Student: How does a small protein grip a site that mixes greasy side chains with charged ones? The target is an Actinomycetes phosphoenolpyruvate--glycerone phosphotransferase, possibly just one domain, and the binder is a 74-residue minibinder.

Target: MIGIVVVSHSLELARATAALGRGLVPGLDVRVEIAAGMPGGELGTDATEVAAAIGRADDGDGVLVLTDLGSGVMSAETALDLVNPAVRGRVRVSCAPLVEGFVSAYAAAGIGRTLNTVAEEAERALEFKDTQMVR

Starting binder: SEIEKELRERLDKLISILKSGSEKGESAAGVLASSYQLLKELKKYGYPDWFEEMMSALKENEKSMYDVLKKQFQ

Tutor: It has to cover nonpolar surface, such as the target's Val25, Leu28, Ile111 and Phe128, while accommodating the charges of Arg113, Glu121 and Arg124. Every binding verdict here rests on computed structures, not on measurement.

Student: The first round puts arginine in place of the binder's Glu62, a loop residue salt-bridged to the target's Arg113. What happens?

Tutor: The mutation is predicted to leave binding about the same, so the starting binder remains the working design. Arg62 finds no lasting partner, which suggests that this bridge contributes little.

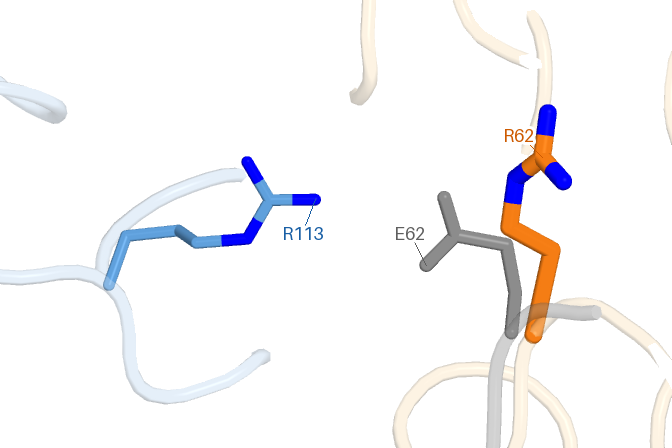
Arginine in place of Glu62 near Arg113, with the old side chain gray, the new one orange and target residues blue. Each close-up shows one of several predicted models, with close polar atoms joined by dashes; the discussion ignores those that don't recur across predictions.

Student: Next come isoleucine in place of both Gly25 and Ala29, phenylalanine in place of Ser27, and leucine in place of Gln72. What do the originals touch?

Tutor: On the target, Gly25 grazes Arg124 and Phe128, Ser27 rests on Phe128, Ala29 meets Val103, and Gln72 packs against Pro26 and hydrogen-bonds to its backbone. The set is expected to reduce affinity. No reliable pose emerges; crowding is plausible, but no single mutation can be blamed.

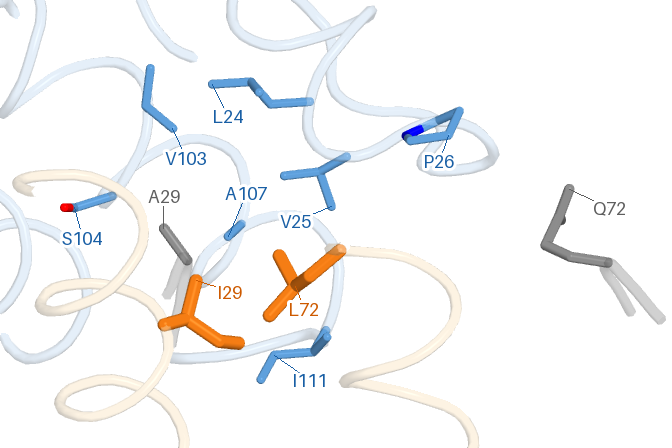
Isoleucine in place of Ala29 and leucine in place of Gln72, with target residues including Pro26 and Val103.

Student: What about serine in place of Gly30, in helix 2, with aspartate in place of Glu62?

Tutor: Gly30 has no regular contact, while Glu62 pairs with the target's Arg113. Together they are predicted to strengthen binding, and both enter the working design. Asp62 keeps the bridge, Ser30 still lacks a partner, and the binder's Leu32 and Val68 now reach the target's Ile111. That extra packing may explain the gain, whichever mutation causes it.

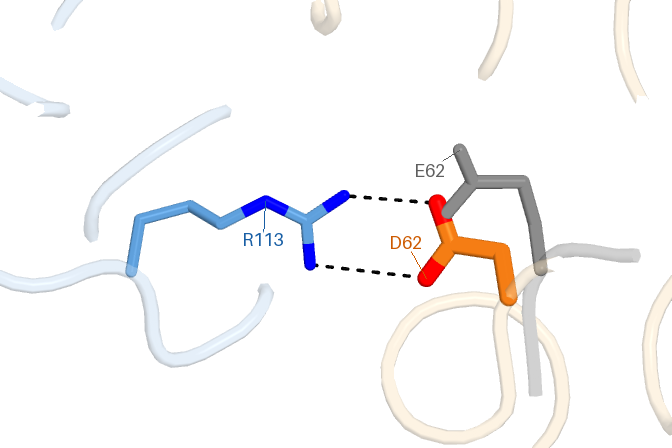
Aspartate in place of Glu62, with the target's Arg113.

Student: And arginine in place of Glu2, which sits in helix 1 without contacting the target?

Tutor: Affinity is expected to hold steady, and Glu2 stays. The arginine finds no partner either, though the binder's Ser64 loses its hydrogen bond to the target's Ile111 backbone.

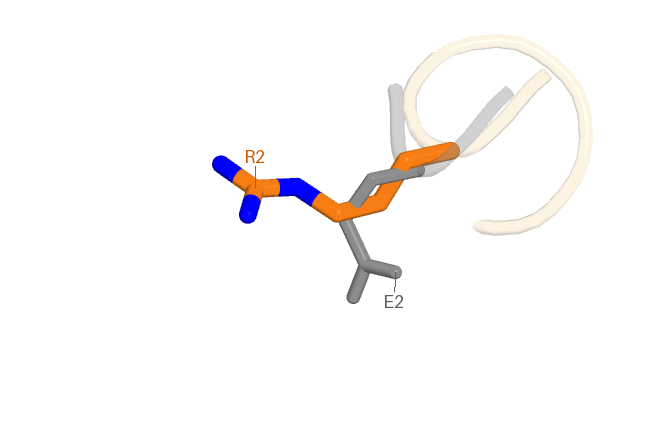
Arginine in place of Glu2, with no target residue close enough to draw.

Student: Gln72, in helix 4, now touches the target's Val25 and bonds to the Pro26 backbone. How does glutamate fare in its place?

Tutor: Predicted binding is essentially unchanged, so the mutation is left behind. Glu72 still meets Val25 but bonds to the backbone of the target's Gly27, and the Ser64 bond again disappears. These hydrogen bonds seem negotiable.

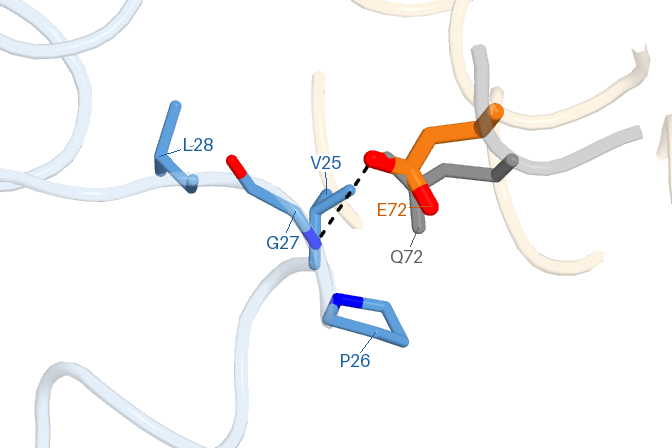
Glutamate in place of Gln72, beside the target's Val25, Pro26, Gly27 and Leu28.

Student: Suppose valine goes in place of Leu32, which lies against the target's Val25, Leu28, Ala107 and Ile111?

Tutor: It is expected to make little difference to affinity, and leucine stays. Val32 reaches only Val25, and the Ser64 bond is lost. The contacts don't explain why so much packing can go at so little cost.

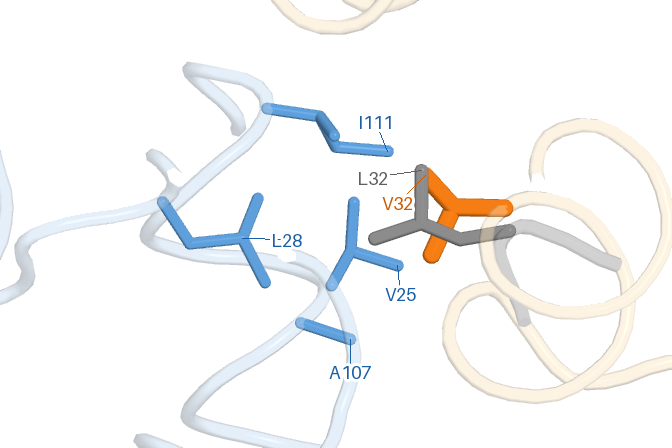
Valine in place of Leu32, with the target's Val25, Leu28, Ala107 and Ile111.

Student: Then aspartate in place of Glu23, and proline in place of Ala28?

Tutor: Glu23 brushes the target's Arg124, and Ala28, in a loop, makes a backbone hydrogen bond to the target's Glu121. This pair is predicted to weaken binding and is dropped. Asp23 loses touch, while Pro28 packs on Glu121 and Phe128 without the bond. Proline has no backbone NH to donate, a possible cause, though neither mutation appears alone.

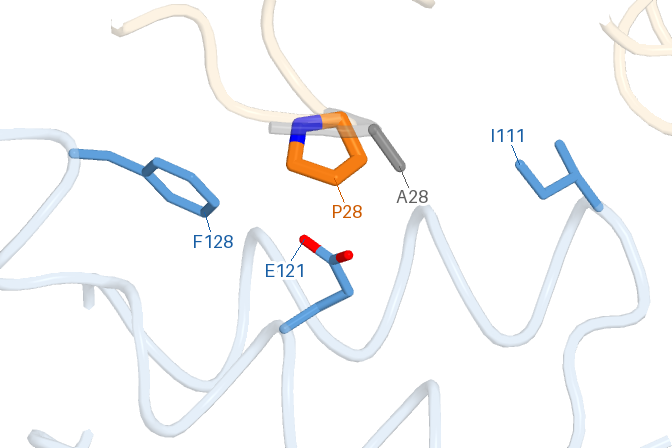
Proline in place of Ala28, with the target's Ile111, Glu121 and Phe128.

Student: Val68, in helix 4, contacts the target's Leu28 and Ile111. What does phenylalanine do in its place?

Tutor: It is expected to enhance affinity and joins the working design. The ring keeps those contacts and adds the target's Val25 and Gly27. Covering more nonpolar surface apparently outweighs the backbone hydrogen bonds that the binder's Ser64 and Gln72 give up.

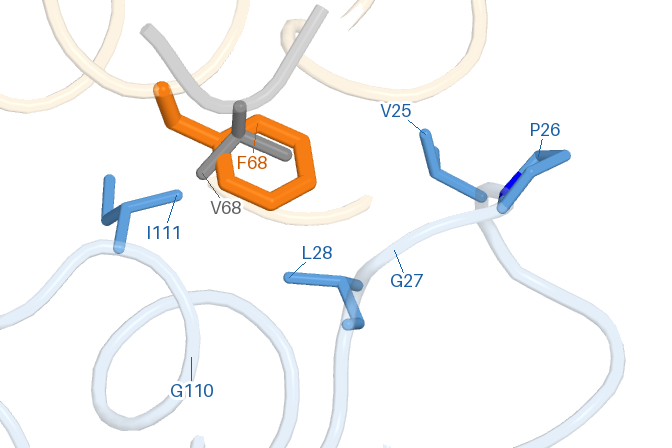
Phenylalanine in place of Val68, among target residues including Val25, Gly27, Leu28 and Ile111.

Student: How about tyrosine in place of Ser22, with valine in place of Ser27?

Tutor: Ser22 only skims the target's Arg124, and Ser27 leans on Phe128. The combination is predicted to weaken binding, so both serines stay. Tyr22 skims the target's Arg113 instead, and Val27 still meets Phe128. The contacts offer no clear reason.

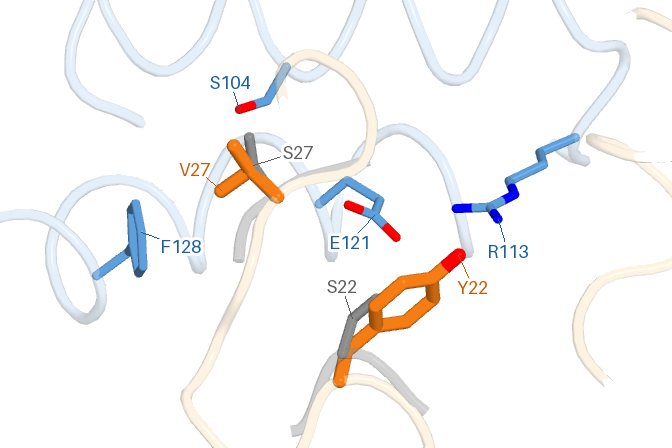
Valine in place of Ser27 and tyrosine in place of Ser22, with the target's Ser104, Arg113, Glu121 and Phe128.

Student: Tyr36, in helix 2, lies over the target's Val25 and Pro26. What if valine takes its place?

Tutor: That is expected to reduce affinity sharply, and it is discarded. The binder no longer settles into a trustworthy pose. Aromatic rings stack well against proline, and valine is probably too short to replace that contact.

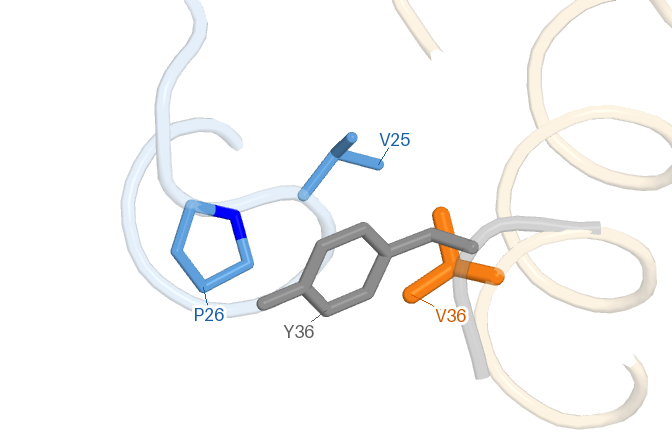
Valine in place of Tyr36, with the target's Val25 and Pro26.

Student: Now glutamate in place of Ser22, leucine in place of Glu26, methionine in place of Ser27, and tyrosine in place of Ala33?

Tutor: Ser27 packs against the target's Phe128; the others make glancing contacts, Ser22 with Arg124, Glu26 with Phe128, and Ala33 with Leu24 and Val25. Binding is predicted to weaken greatly, and none is kept. No dependable pose forms. Every side chain grows or loses its charge, so the cause stays open.

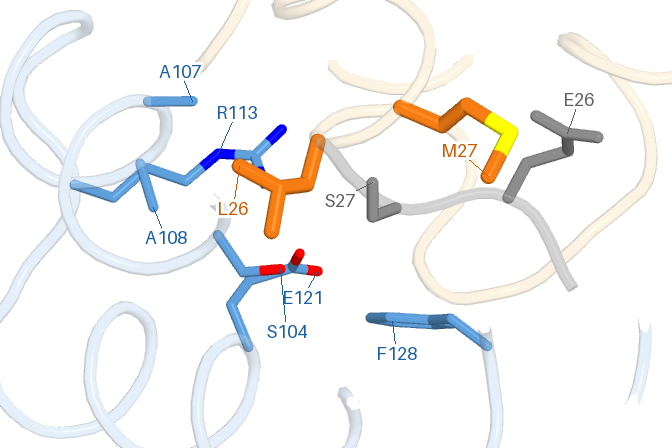
Methionine in place of Ser27 and leucine in place of Glu26, laid onto the earlier pose near target residues including Arg113, Glu121 and Phe128.

Student: And alanine in place of Ser27 alone, at that same contact with the target's Phe128?

Tutor: The mutation is expected to reduce affinity, so serine remains. Ala27 still touches Phe128, which points to the missing hydroxyl. A need for polarity here would also fit the rounds with phenylalanine, valine and methionine, although those carry other mutations.

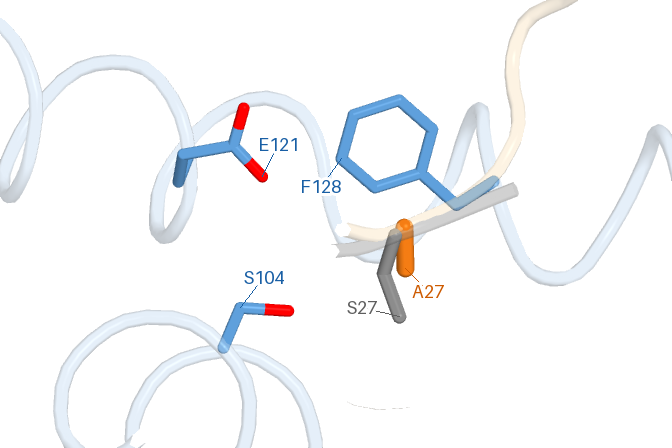
Alanine in place of Ser27, with the target's Ser104, Glu121 and Phe128.

Student: What follows from proline in place of Ala33, which sits in helix 2 just grazing the target's Leu24 and Val25?

Tutor: Proline is predicted to strengthen binding and is carried forward. It packs on the target's Val25 and Ala107, and the pose shifts. The binder's Leu14 reaches the target's Gln132, and Ile17 reaches Phe128 and Thr131. Meanwhile Ser27 leaves Phe128, Ala29 leaves Val103, and Leu32 leaves Ile111. Proline often disrupts helices, but here its compact ring seems to seat the binder better.

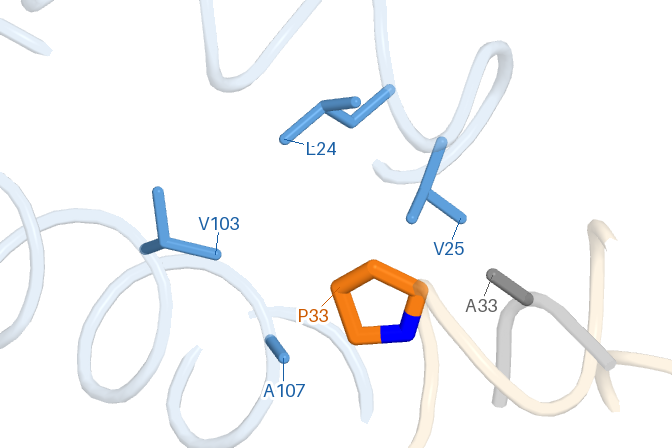
Proline in place of Ala33, with the target's Leu24, Val25, Val103 and Ala107.

Student: What about asparagine in place of Glu9, and glutamate in place of Ala29?

Tutor: Glu9 touches the target's Val134. Ala29 now nestles against the target's Ala108 and Ile111, its backbone bonded to Glu121. The pair is expected to reduce affinity severely and is set aside. No convincing pose remains. Forcing a carboxylate into a snug spot beside Glu121 could be costly, but that mutation isn't isolated.

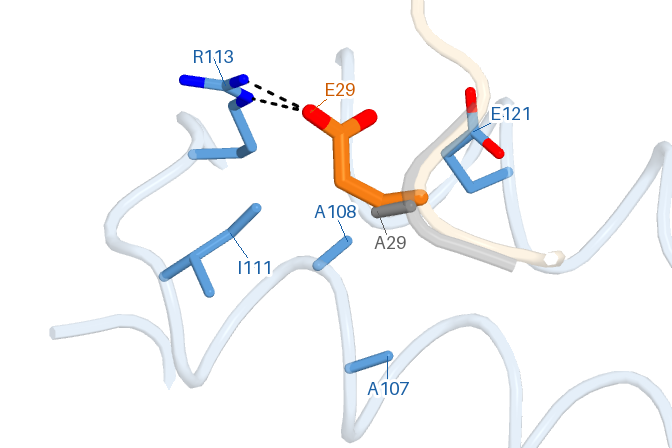
Glutamate in place of Ala29, with the target's Ala107, Ala108, Ile111, Arg113 and Glu121.

Student: Then serine in place of Glu9, lysine in place of Gly21, leucine in place of Ser34, and aspartate in place of Ser64?

Tutor: Glu9 meets the target's Val134, Gly21 has no partner, Ser34 hydrogen-bonds to Gln132, and Ser64 touches Ile111. Together these are predicted to strengthen binding, and all enter the working design.

Leu34 packs on the target's Phe128 and Gln132, and Asp64 keeps Ile111 while bridging to Arg113. The binder's Val31 also gains Phe128, and Gln37 bonds to the target's Leu24 backbone. These gains may outweigh the drawbacks: Ser9 loses contact, Lys21 sits near the like charge of the target's Arg124, and helix 1 gives up some packing on Thr131 and Gln132. The credit belongs to the group.

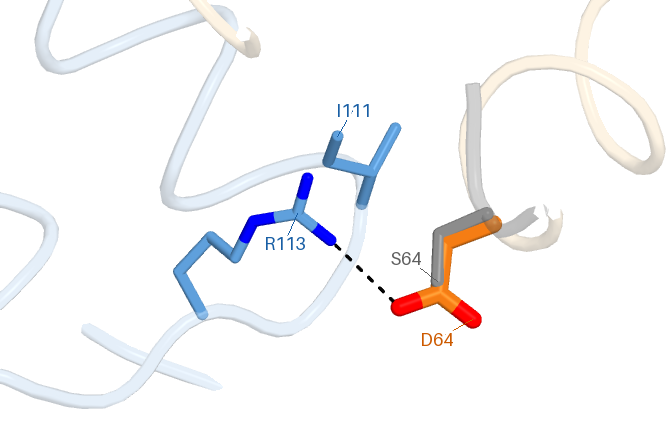
Aspartate in place of Ser64, with the target's Ile111 and Arg113.

Student: How do phenylalanine in place of Ala28 and glutamine in place of Tyr36 fare?

Tutor: Ala28 lightly touches the target's Arg113 and Glu121, and Tyr36 covers Pro26. The pair is expected to reduce affinity greatly, and neither is kept. Phe28 remains peripheral, and Gln36 trades packing for a bond to the Pro26 backbone. Despite some new contacts elsewhere, Pro33 leaves the target's Val103 and Ala107, and Lys13 leaves Gln132. Losing the tyrosine ring is a likely contributor, given the valine result.

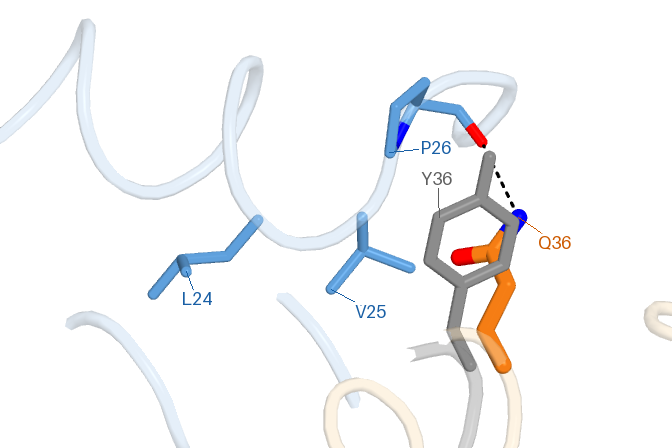
Glutamine in place of Tyr36, with the target's Leu24, Val25 and Pro26.

Student: And alanine in place of Leu32, which now contacts the target's Val25, Leu28 and Ala107?

Tutor: Binding is predicted to weaken drastically, so leucine stays. Ala32 merely brushes Ala107. Valine, tolerated in the earlier pose, still reaches Val25, so this position probably needs some minimum of nonpolar bulk.

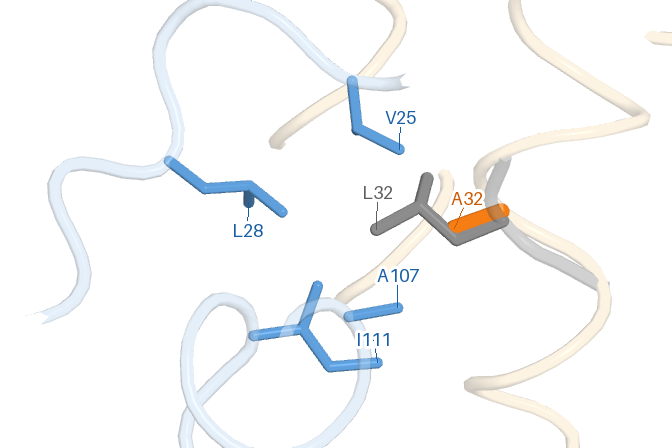
Alanine in place of Leu32, with the target's Val25, Leu28, Ala107 and Ile111.

Student: Which design comes out best overall?

Tutor: The one carrying Ser9, Lys21, Ser30, Pro33, Leu34, Asp62, Asp64 and Phe68. Its modelled interface is confident, and it is expected to enhance affinity greatly over the start.

Final binder: SEIEKELRSRLDKLISILKSKSEKGESAASVLPLSYQLLKELKKYGYPDWFEEMMSALKENDKDMYDFLKKQFQ

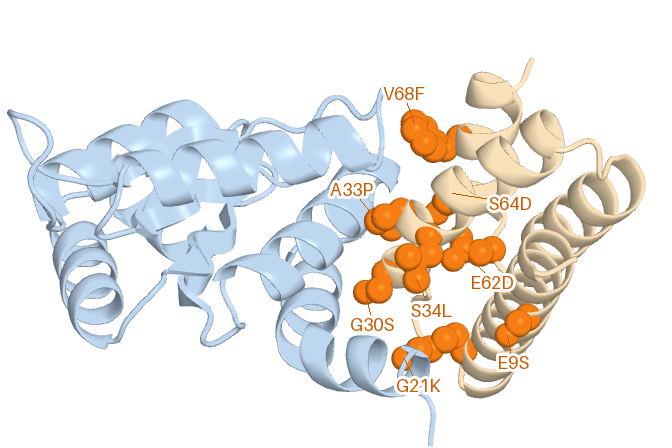
The final complex, with the target pale blue, the binder pale orange and side chains that differ from the start as orange spheres.

Student: So what does this target want from a binder?

Tutor: The predictions favor a nonpolar core over the target's Val25, Pro26, Leu28, Ala107 and Ile111. On the binder, that means an aliphatic side chain larger than alanine at 32, proline at 33, and aromatic rings at 36 and 68. The binder's Ile17, Val31 and Leu34 cover the target's Phe128, though their separate worth is untested.

Alongside, they favor small residues facing the target's Glu121. In the final model, the binder's Ser27 and Ser30 and the backbone of Ala29 all hydrogen-bond to it, with Ser27 also bonding to Arg113 and Ser30 to Ser104. The binder's Asp62 and Asp64 pair with Arg113, and Glu26 with Arg124, although the bridge from 62 appears dispensable early on.

The predictions argue against removing the ring at 36, shrinking 32 to alanine, or making 27 nonpolar. Less certainly, since those mutations come in groups, they discourage bulkier residues at 28 and 29.